# Tuning a minibinder against a mussel Sushi domain-containing protein

The target is a Sushi domain-containing protein from the mussel Mytilus, and the sequence used here may be just one domain of it. The binding site spreads across strands and loops, mixing tyrosines with small polar residues and charged side chains.

Target sequence: MTVSTKDKFVGDTGILDCSAGYSLVGNASITCLESGQWSPIRAICVPDDLRTSVHDFRGSKYTFVFTDKTIVEAKEYCLSMCGTLVEINNKEENQFIYSVLQERDFTTNSINIGLESRNGINFEWQSQNTTVSNMFDDWAVREPRFIEVDSCVYISVLKWYPARRDDCVFSPYPFICESR

Starting minibinder, 94 residues: DMIALLARQLSRSLPREVRRLGDSGALEEKIEAAARASPEEQVEMLAEIGVELIEAAGGRLPTPLEHFLDDFEEAVRSDSPRVRAFRRAWRRAR

Co-folded model of the target and the binder:
Amino acid sequence: MTVSTKDKFVGDTGILDCSAGYSLVGNASITCLESGQWSPIRAICVPDDLRTSVHDFRGSKYTFVFTDKTIVEAKEYCLSMCGTLVEINNKEENQFIYSVLQERDFTTNSINIGLESRNGINFEWQSQNTTVSNMFDDWAVREPRFIEVDSCVYISVLKWYPARRDDCVFSPYPFICESR
Amino acid sequence: DMIALLARQLSRSLPREVRRLGDSGALEEKIEAAARASPEEQVEMLAEIGVELIEAAGGRLPTPLEHFLDDFEEAVRSDSPRVRAFRRAWRRAR
Repeated sequence: MTVSTKDKFVGDTGILDCSAGYSLVGNASITCLESGQWSPIRAICVPDDLRTSVHDFRGSKYTFVFTDKTIVEAKEYCLSMCGTLVEINNKEENQFIYSVLQERDFTTNSINIGLESRNGINFEWQSQNTTVSNMFDDWAVREPRFIEVDSCVYISVLKWYPARRDDCVFSPYPFICESR
Repeated sequence: DMIALLARQLSRSLPREVRRLGDSGALEEKIEAAARASPEEQVEMLAEIGVELIEAAGGRLPTPLEHFLDDFEEAVRSDSPRVRAFRRAWRRAR
């Protein structure tokens, strides 16, 4: 990551930049605090290559990470850009995600998303502010066949599948972050 | 074609899961061959591979392999002896 700043007066803002070949994801602004230190960095530089792709869709930024990480590692990566694992709320968003996976030739891979079961009873998105009764899903035929405490959900062959806790915790997969 | 997609999934995206079953070299060769086979041959080869995956696991399969077997069972339309053997083995194992 490459960082550049301007003047260092209290209250001044600096702009974080990435080197050529990288895209900034997250908050590009930093502020000179009264302590004389810069505010904490809330952004990362994402390489523009076959390992990642960044897309804007309907006001959200989607970072497709084609480098395998466990679900815990993936959540931390998304958080570093002020994001979460992707939340898929409607057909149009789902189709957009599928189109990127098809374009990048990752349709057969297992791609982790932000749907999980904390209680072993139902699946919930990481954002717990959703109160809409019309919930979108795209489960494969007869899925989910199980729900366990700490189970997660992945996309494969353009459908949603549940994974058991052990596979979620210990199996690294590609994933998608959503940020503003 | 769903059968072709599944053959490609197994060969390209699930080799780590297959290797977790142990001593998988011969099975991996069959998987690669199935990915290159004609559509008619793919069904028969995947049915045989499916039985071998079930037997190699000896118990619970990694979740993505379970879903692969479920998807294959759902997609297959023929009723050959190999397909019937696969369906019996999978019904017994799951």

The binder's helix 1 runs past the target's Thr108 loop toward Tyr173. Its helix 4 lies against target strand residues Tyr154 and Tyr161 to Arg164, and also meets the target's Asp167.

Each step makes one or two replacements in the parent sequence, meaning the best design so far. All structures and changes in binding here come from computation, not measurement.

## 1. Q9N

Q9N is expected to reduce affinity sharply. In helix 1, Gln9 rests against the target's Thr108 and hydrogen bonds to its Ser156. With asparagine, no reliable binding mode emerges. The amide survives but sits on a side chain one carbon shorter, so it may be unable to span both partners.

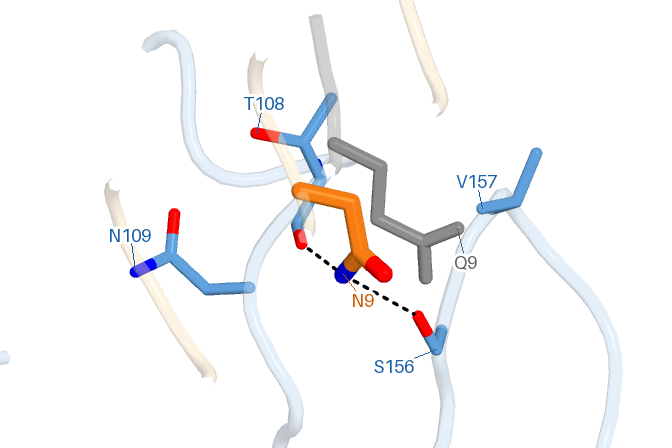
Q9N, with the old side chain in gray, the new one in orange, and target residues Thr108, Asn109, Ser156 and Val157 in blue. Throughout, dashed lines are the polar contacts of just the one model drawn; the text follows the consensus of the predictions, so the two can differ.

## 2. E66D

The E66D variant is expected to be a much weaker binder. Glu66 in helix 4 forms a salt bridge with the target's Arg164, while the variant cannot be placed with confidence. Aspartate holds its charge closer to the backbone and is a poorer helix former, and either property could contribute.

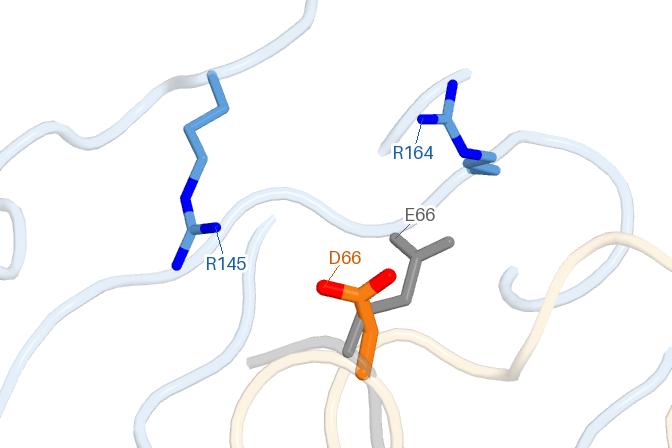
E66D beside target residues Arg145 and Arg164.

## 3. T63K

T63K is expected to hurt badly. Thr63 in helix 4 nestles against the target's Phe146, Ala163 and Asp167, hydrogen bonding to Asp167 through both side chain and backbone. Lysine might seem a good partner for that acid, yet the predicted complex becomes uncertain. The space is probably too tight for it.

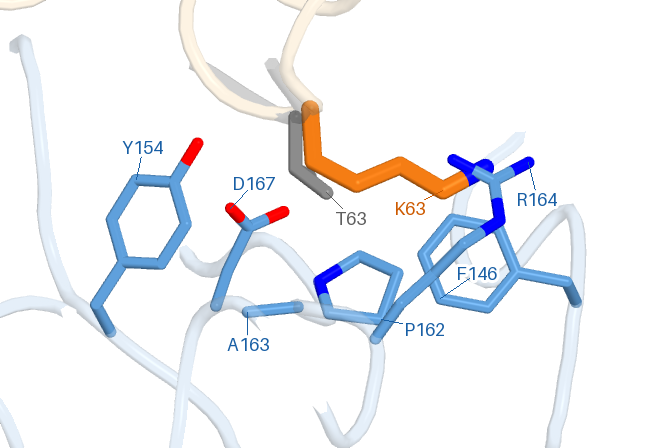
T63K laid onto the parent's pose, among target residues including Phe146, Ala163 and Asp167.

## 4. H67A

With H67A, affinity is expected to fall steeply. His67 in helix 4 lies against the target's Tyr154, Tyr161 and Pro162 and hydrogen bonds to the Pro162 backbone. Alanine offers neither a ring nor a polar side chain, which may be why no convincing complex forms.

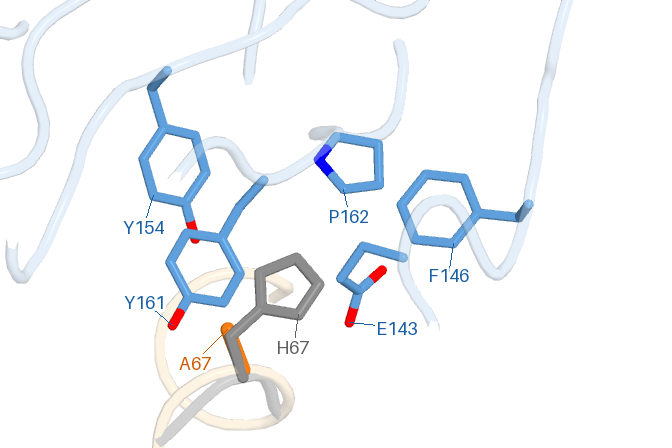
H67A overlaid on the parent's pose, near target residues Tyr154, Tyr161 and Pro162.

## 5. S13K and R20A

Together, S13K and R20A are expected to reduce affinity greatly. In helix 1, Ser13 touches the target's Thr108 and Asn109 and hydrogen bonds to the side chain and backbone of Thr108. Binder Arg20 forms a salt bridge with target Asp167. The variant has no dependable placement, and either replacement could be responsible.

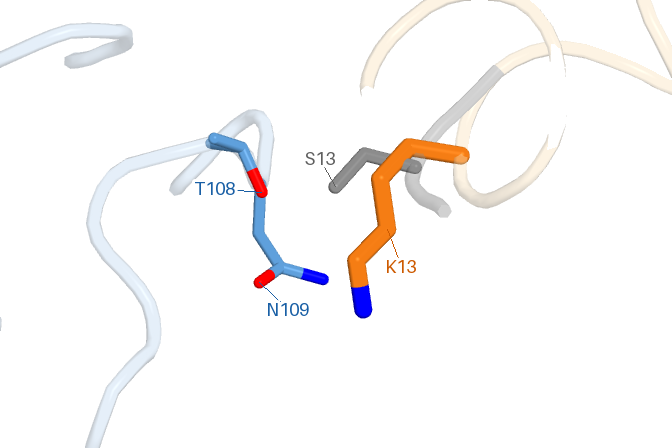
S13K next to target residues Thr108 and Asn109.

## 6. R8A and T63D

Pairing R8A with T63D is expected to give a far weaker binder. Arg8 in helix 1 only grazes the target's Thr107 and Thr108, whereas binder Thr63 hydrogen bonds to target Asp167. How the variant would dock is unclear. Repulsion between the two aspartates is a plausible cause, though R8A cannot be excluded.

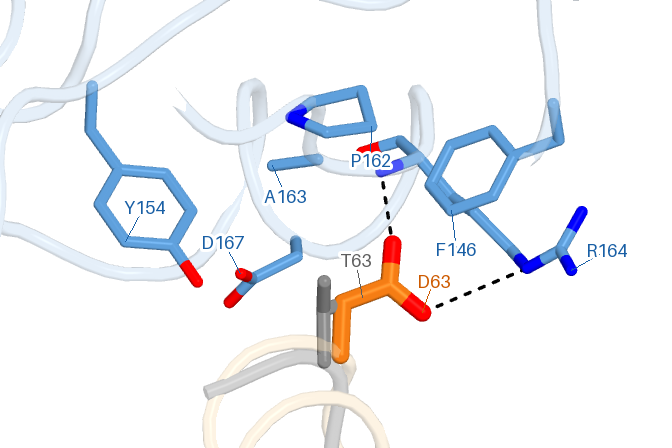
T63D with target residues including Ala163, Arg164 and Asp167.

## 7. I3V and S13K

I3V plus S13K is expected to hurt severely. Ile3 in helix 1 has no consistent target contact, while lysine removes the Ser13 hydroxyl that bonds to the target's Thr108. Both variants containing S13K lack a reliable binding mode, which casts suspicion on the lysine, although it is never tested alone.

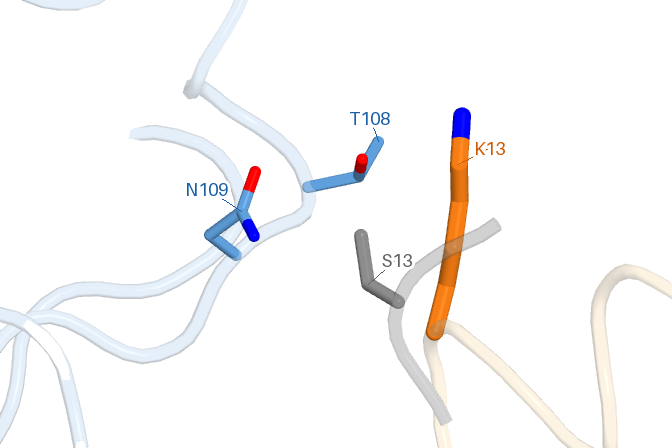
S13K and the target's Thr108 and Asn109.

## 8. P64H

P64H is expected to enhance affinity. Pro64 in helix 4 only brushes the target's Ser110, Tyr154 and Tyr173, but histidine settles against both tyrosines. Its flat ring probably covers aromatic surface that proline leaves open. Binder Glu17 also gains packing against target Tyr173, while binder Asp70 loses its packing against target Arg145. P64H joins the parent sequence.

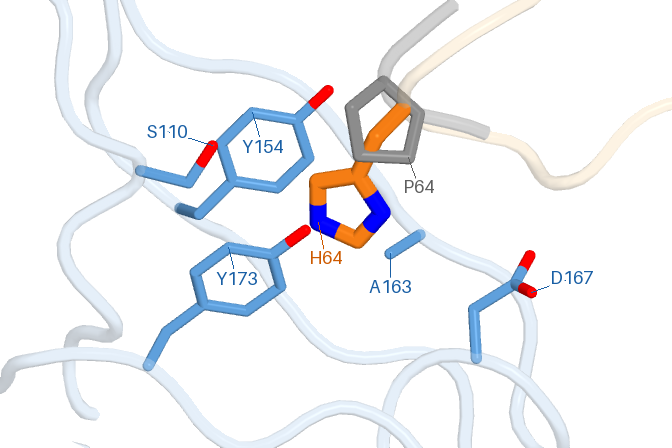
P64H among target residues including Ser110, Tyr154 and Tyr173.

## 9. E66M and D71E

E66M with D71E is expected to leave affinity about the same. In helix 4, Met66 trades the salt bridge to target Arg164 for contact with target Phe146, and Glu71 keeps the hydrogen bond to target Tyr161. Binder Gln9 gains a bond to the target's Thr108 backbone. The salt bridge thus seems replaceable in this setting, but neither replacement is kept.

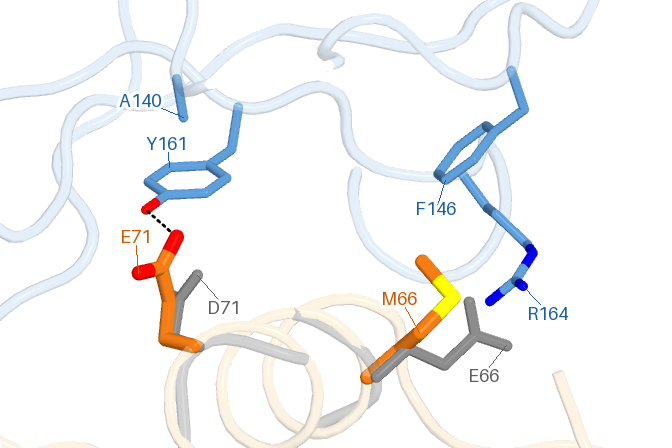
E66M and D71E with target residues Ala140, Phe146, Tyr161 and Arg164.

## 10. D70E

D70E is expected to make a much weaker binder. Either acid at this helix 4 position pairs with the target's Arg145, but with glutamate the binder shifts. Its Thr63 picks up target Tyr154 and Tyr161, its Gln9 loses contacts with target Thr108 and Ser156, and its Ser13 loses the bond to the Thr108 backbone. The longer side chain may preserve the salt bridge at the expense of helix 1.

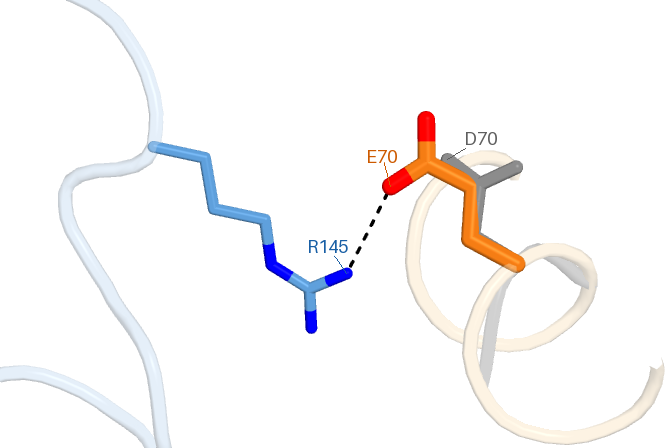
D70E and target Arg145, with the old binder laid onto the new pose.

## 11. T63E and H67D

Combining T63E and H67D is expected to reduce affinity drastically. In the parent sequence, Thr63 hydrogen bonds to target Arg164 and Asp167, and His67 lies against target Tyr154, Tyr161 and Pro162. The variant yields no trustworthy complex. An acid beside Asp167 and the loss of a ring beside the tyrosines could each be costly.

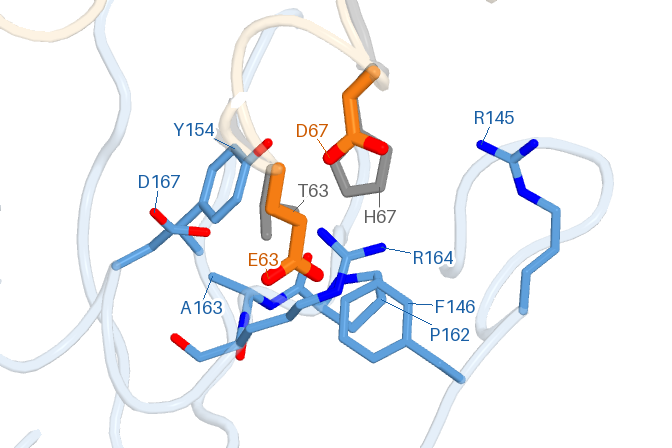
T63E and H67D laid onto the parent's pose, near target residues Tyr154, Pro162, Arg164 and Asp167.

## 12. T63S

T63S is expected to help. Serine keeps the packing against target Ala163 and Asp167, along with hydrogen bonds to Asp167 and the Arg164 backbone. It gives up contact with target Phe146 and a bond to the Arg164 side chain, while binder His67 regains its bond to the target's Pro162 backbone. Dropping a methyl group may let helix 4 seat more comfortably. T63S is carried forward with P64H.

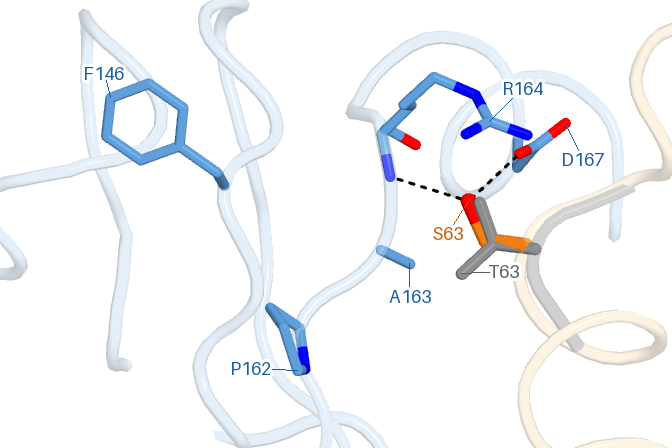
T63S amid target residues including Phe146, Ala163, Arg164 and Asp167.

## 13. E17R and E74L

The variant with E17R and E74L is expected to be a far weaker binder. In helix 1, Arg17 retains glutamate's hydrogen bonds to target Ser171 and Tyr173 and adds packing against Ser171. In helix 4, Leu74 leans on target Val141, which Glu74 hardly reaches. Binder Arg12 also gains a salt bridge to target Asp105. These contacts do not explain the loss.

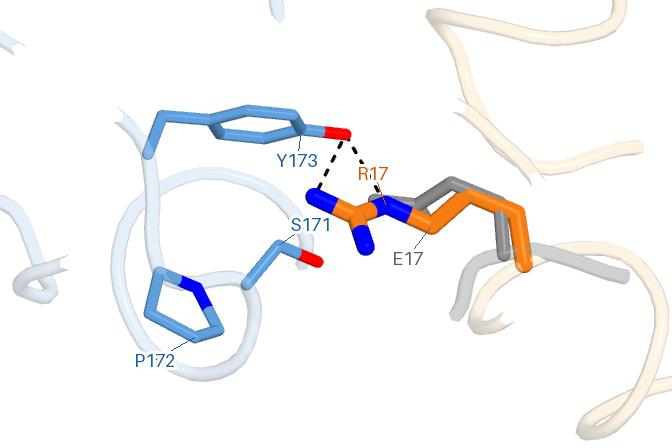
E17R beside target residues Ser171, Pro172 and Tyr173.

## 14. D71W

D71W is expected to reduce affinity. Like aspartate, tryptophan touches and hydrogen bonds to the target's Tyr161, and it also reaches target Ser156. Meanwhile, Leu5 in binder helix 1 loses contact with target Val157. The bulky ring may gain its extra contact by disturbing the neighboring helix.

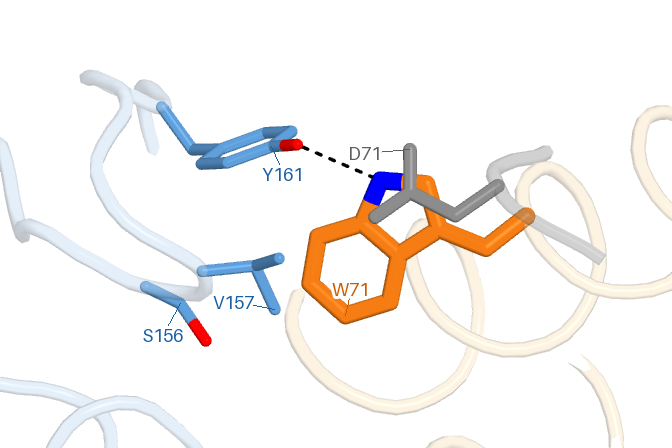
D71W with target residues Ser156, Val157 and Tyr161.

## 15. S63A

S63A is expected to hurt a great deal. Ser63 hydrogen bonds to the target's Asp167 and the backbone of its Arg164, and with alanine the binder's placement becomes uncertain. Only a hydroxyl separates the two side chains, which suggests that this position needs hydrogen bonding as well as small size.

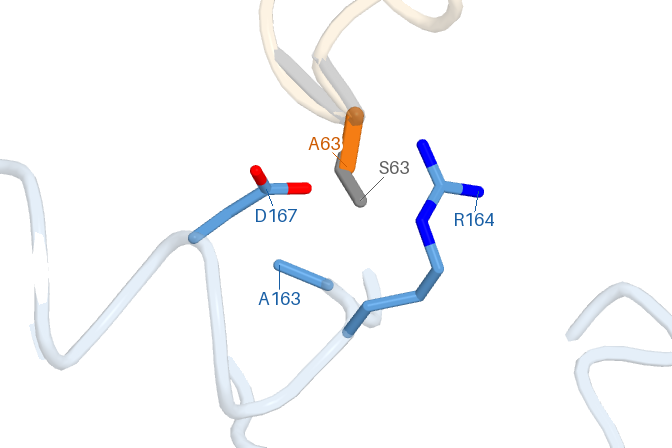
S63A overlaid on the parent's pose, with target residues Ala163, Arg164 and Asp167.

## 16. A56R and D71N

A56R and D71N together are expected to make a stronger binder. Position 56 in helix 3 has no lasting target contact before or after. Asn71 touches and hydrogen bonds to target Tyr161, just as Asp71 does. A neutral amide may suit that spot, but the contacts do not explain the gain, and neither replacement can be credited alone. Both enter the parent sequence.

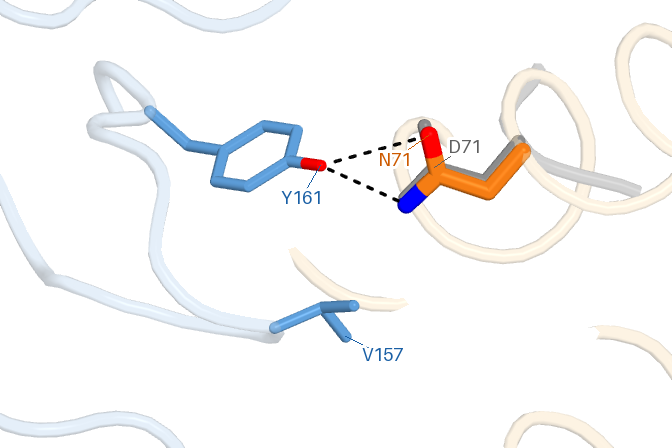
D71N next to target residues Val157 and Tyr161.

## 17. H67F

H67F is expected to reduce affinity substantially. Phenylalanine keeps contact with target Tyr161 and Pro162 and reaches the target's Glu143, Arg145 and Phe146. However, it loses target Tyr154 and the hydrogen bond to the Pro162 backbone, and binder Asn71 stops packing against Tyr161. A ring alone seems insufficient, perhaps because histidine's polar nitrogens help orient it.

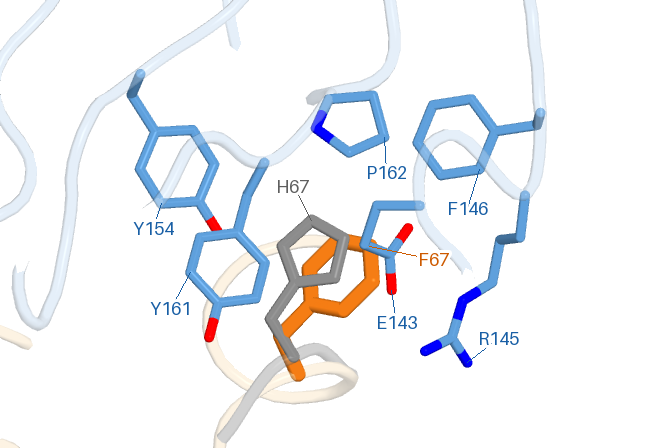
H67F among target residues including Phe146, Tyr154, Tyr161 and Pro162.

## 18. R12Y and E17M

R12Y with E17M is expected to hurt. In helix 1, Arg12 only skims target Asp105, whereas Tyr12 rests against target Asn109. Met17 loses glutamate's hydrogen bond and close contact with target Tyr173. Binder Arg8 gains packing against target Thr108, but binder Ser13 loses a hydrogen bond to it. The lost polar contacts may outweigh the new packing, and the pair is not kept.

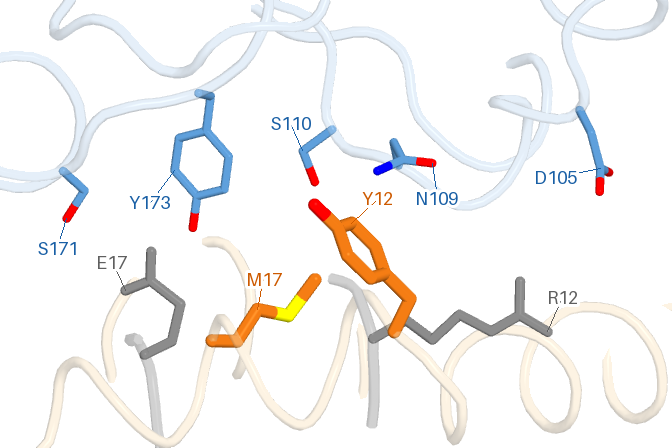
R12Y and E17M with target residues including Asp105, Asn109 and Tyr173.

## The final design

The best design carries A56R, T63S, P64H and D71N. It is expected to be a much stronger binder than the starting design, and its interface is predicted with confidence.

Final sequence: DMIALLARQLSRSLPREVRRLGDSGALEEKIEAAARASPEEQVEMLAEIGVELIERAGGRLPSHLEHFLDNFEEAVRSDSPRVRAFRRAWRRAR

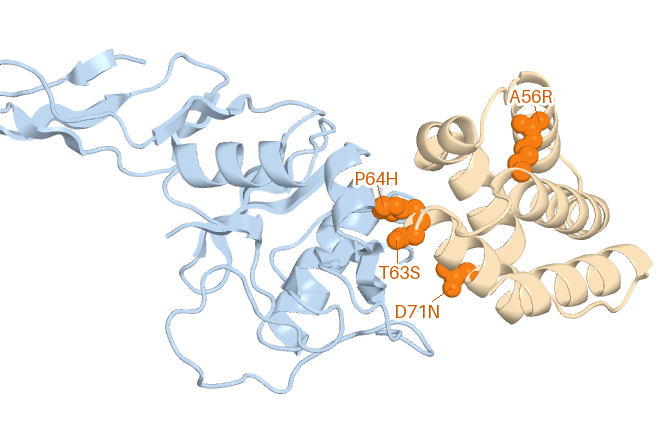
The whole final complex, with the target in pale blue, the binder in pale orange, and side chains that differ from the start as orange spheres.

## What this target wants from a binder

The predictions favor a closely fitted helix 4. At binder position 63 they prefer a small hydroxyl side chain, serine over threonine, bonding to target Asp167 and the Arg164 backbone. At 64 they favor histidine over proline against target Tyr154 and Tyr173. At 67, histidine supplies both ring packing and a bond to the target's Pro162 backbone, and neither alanine nor phenylalanine substitutes for it.

Around this core, length appears to matter. The predictions favor glutamine at binder position 9, reaching target Thr108 and Ser156, and aspartate at 70, facing target Arg145. Paired replacements give more tentative support to binder Ser13 against target Thr108, binder Glu17 against target Tyr173, and a modest polar residue such as asparagine at 71 against target Tyr161.

The predictions argue against lysine or alanine at binder position 63, aspartate at 66 and tryptophan at 71, and probably against acids at 63 and lysine at 13. Added contacts do not guarantee higher predicted affinity on this surface, and a single carbon more or less can be enough to unsettle the modelled complex.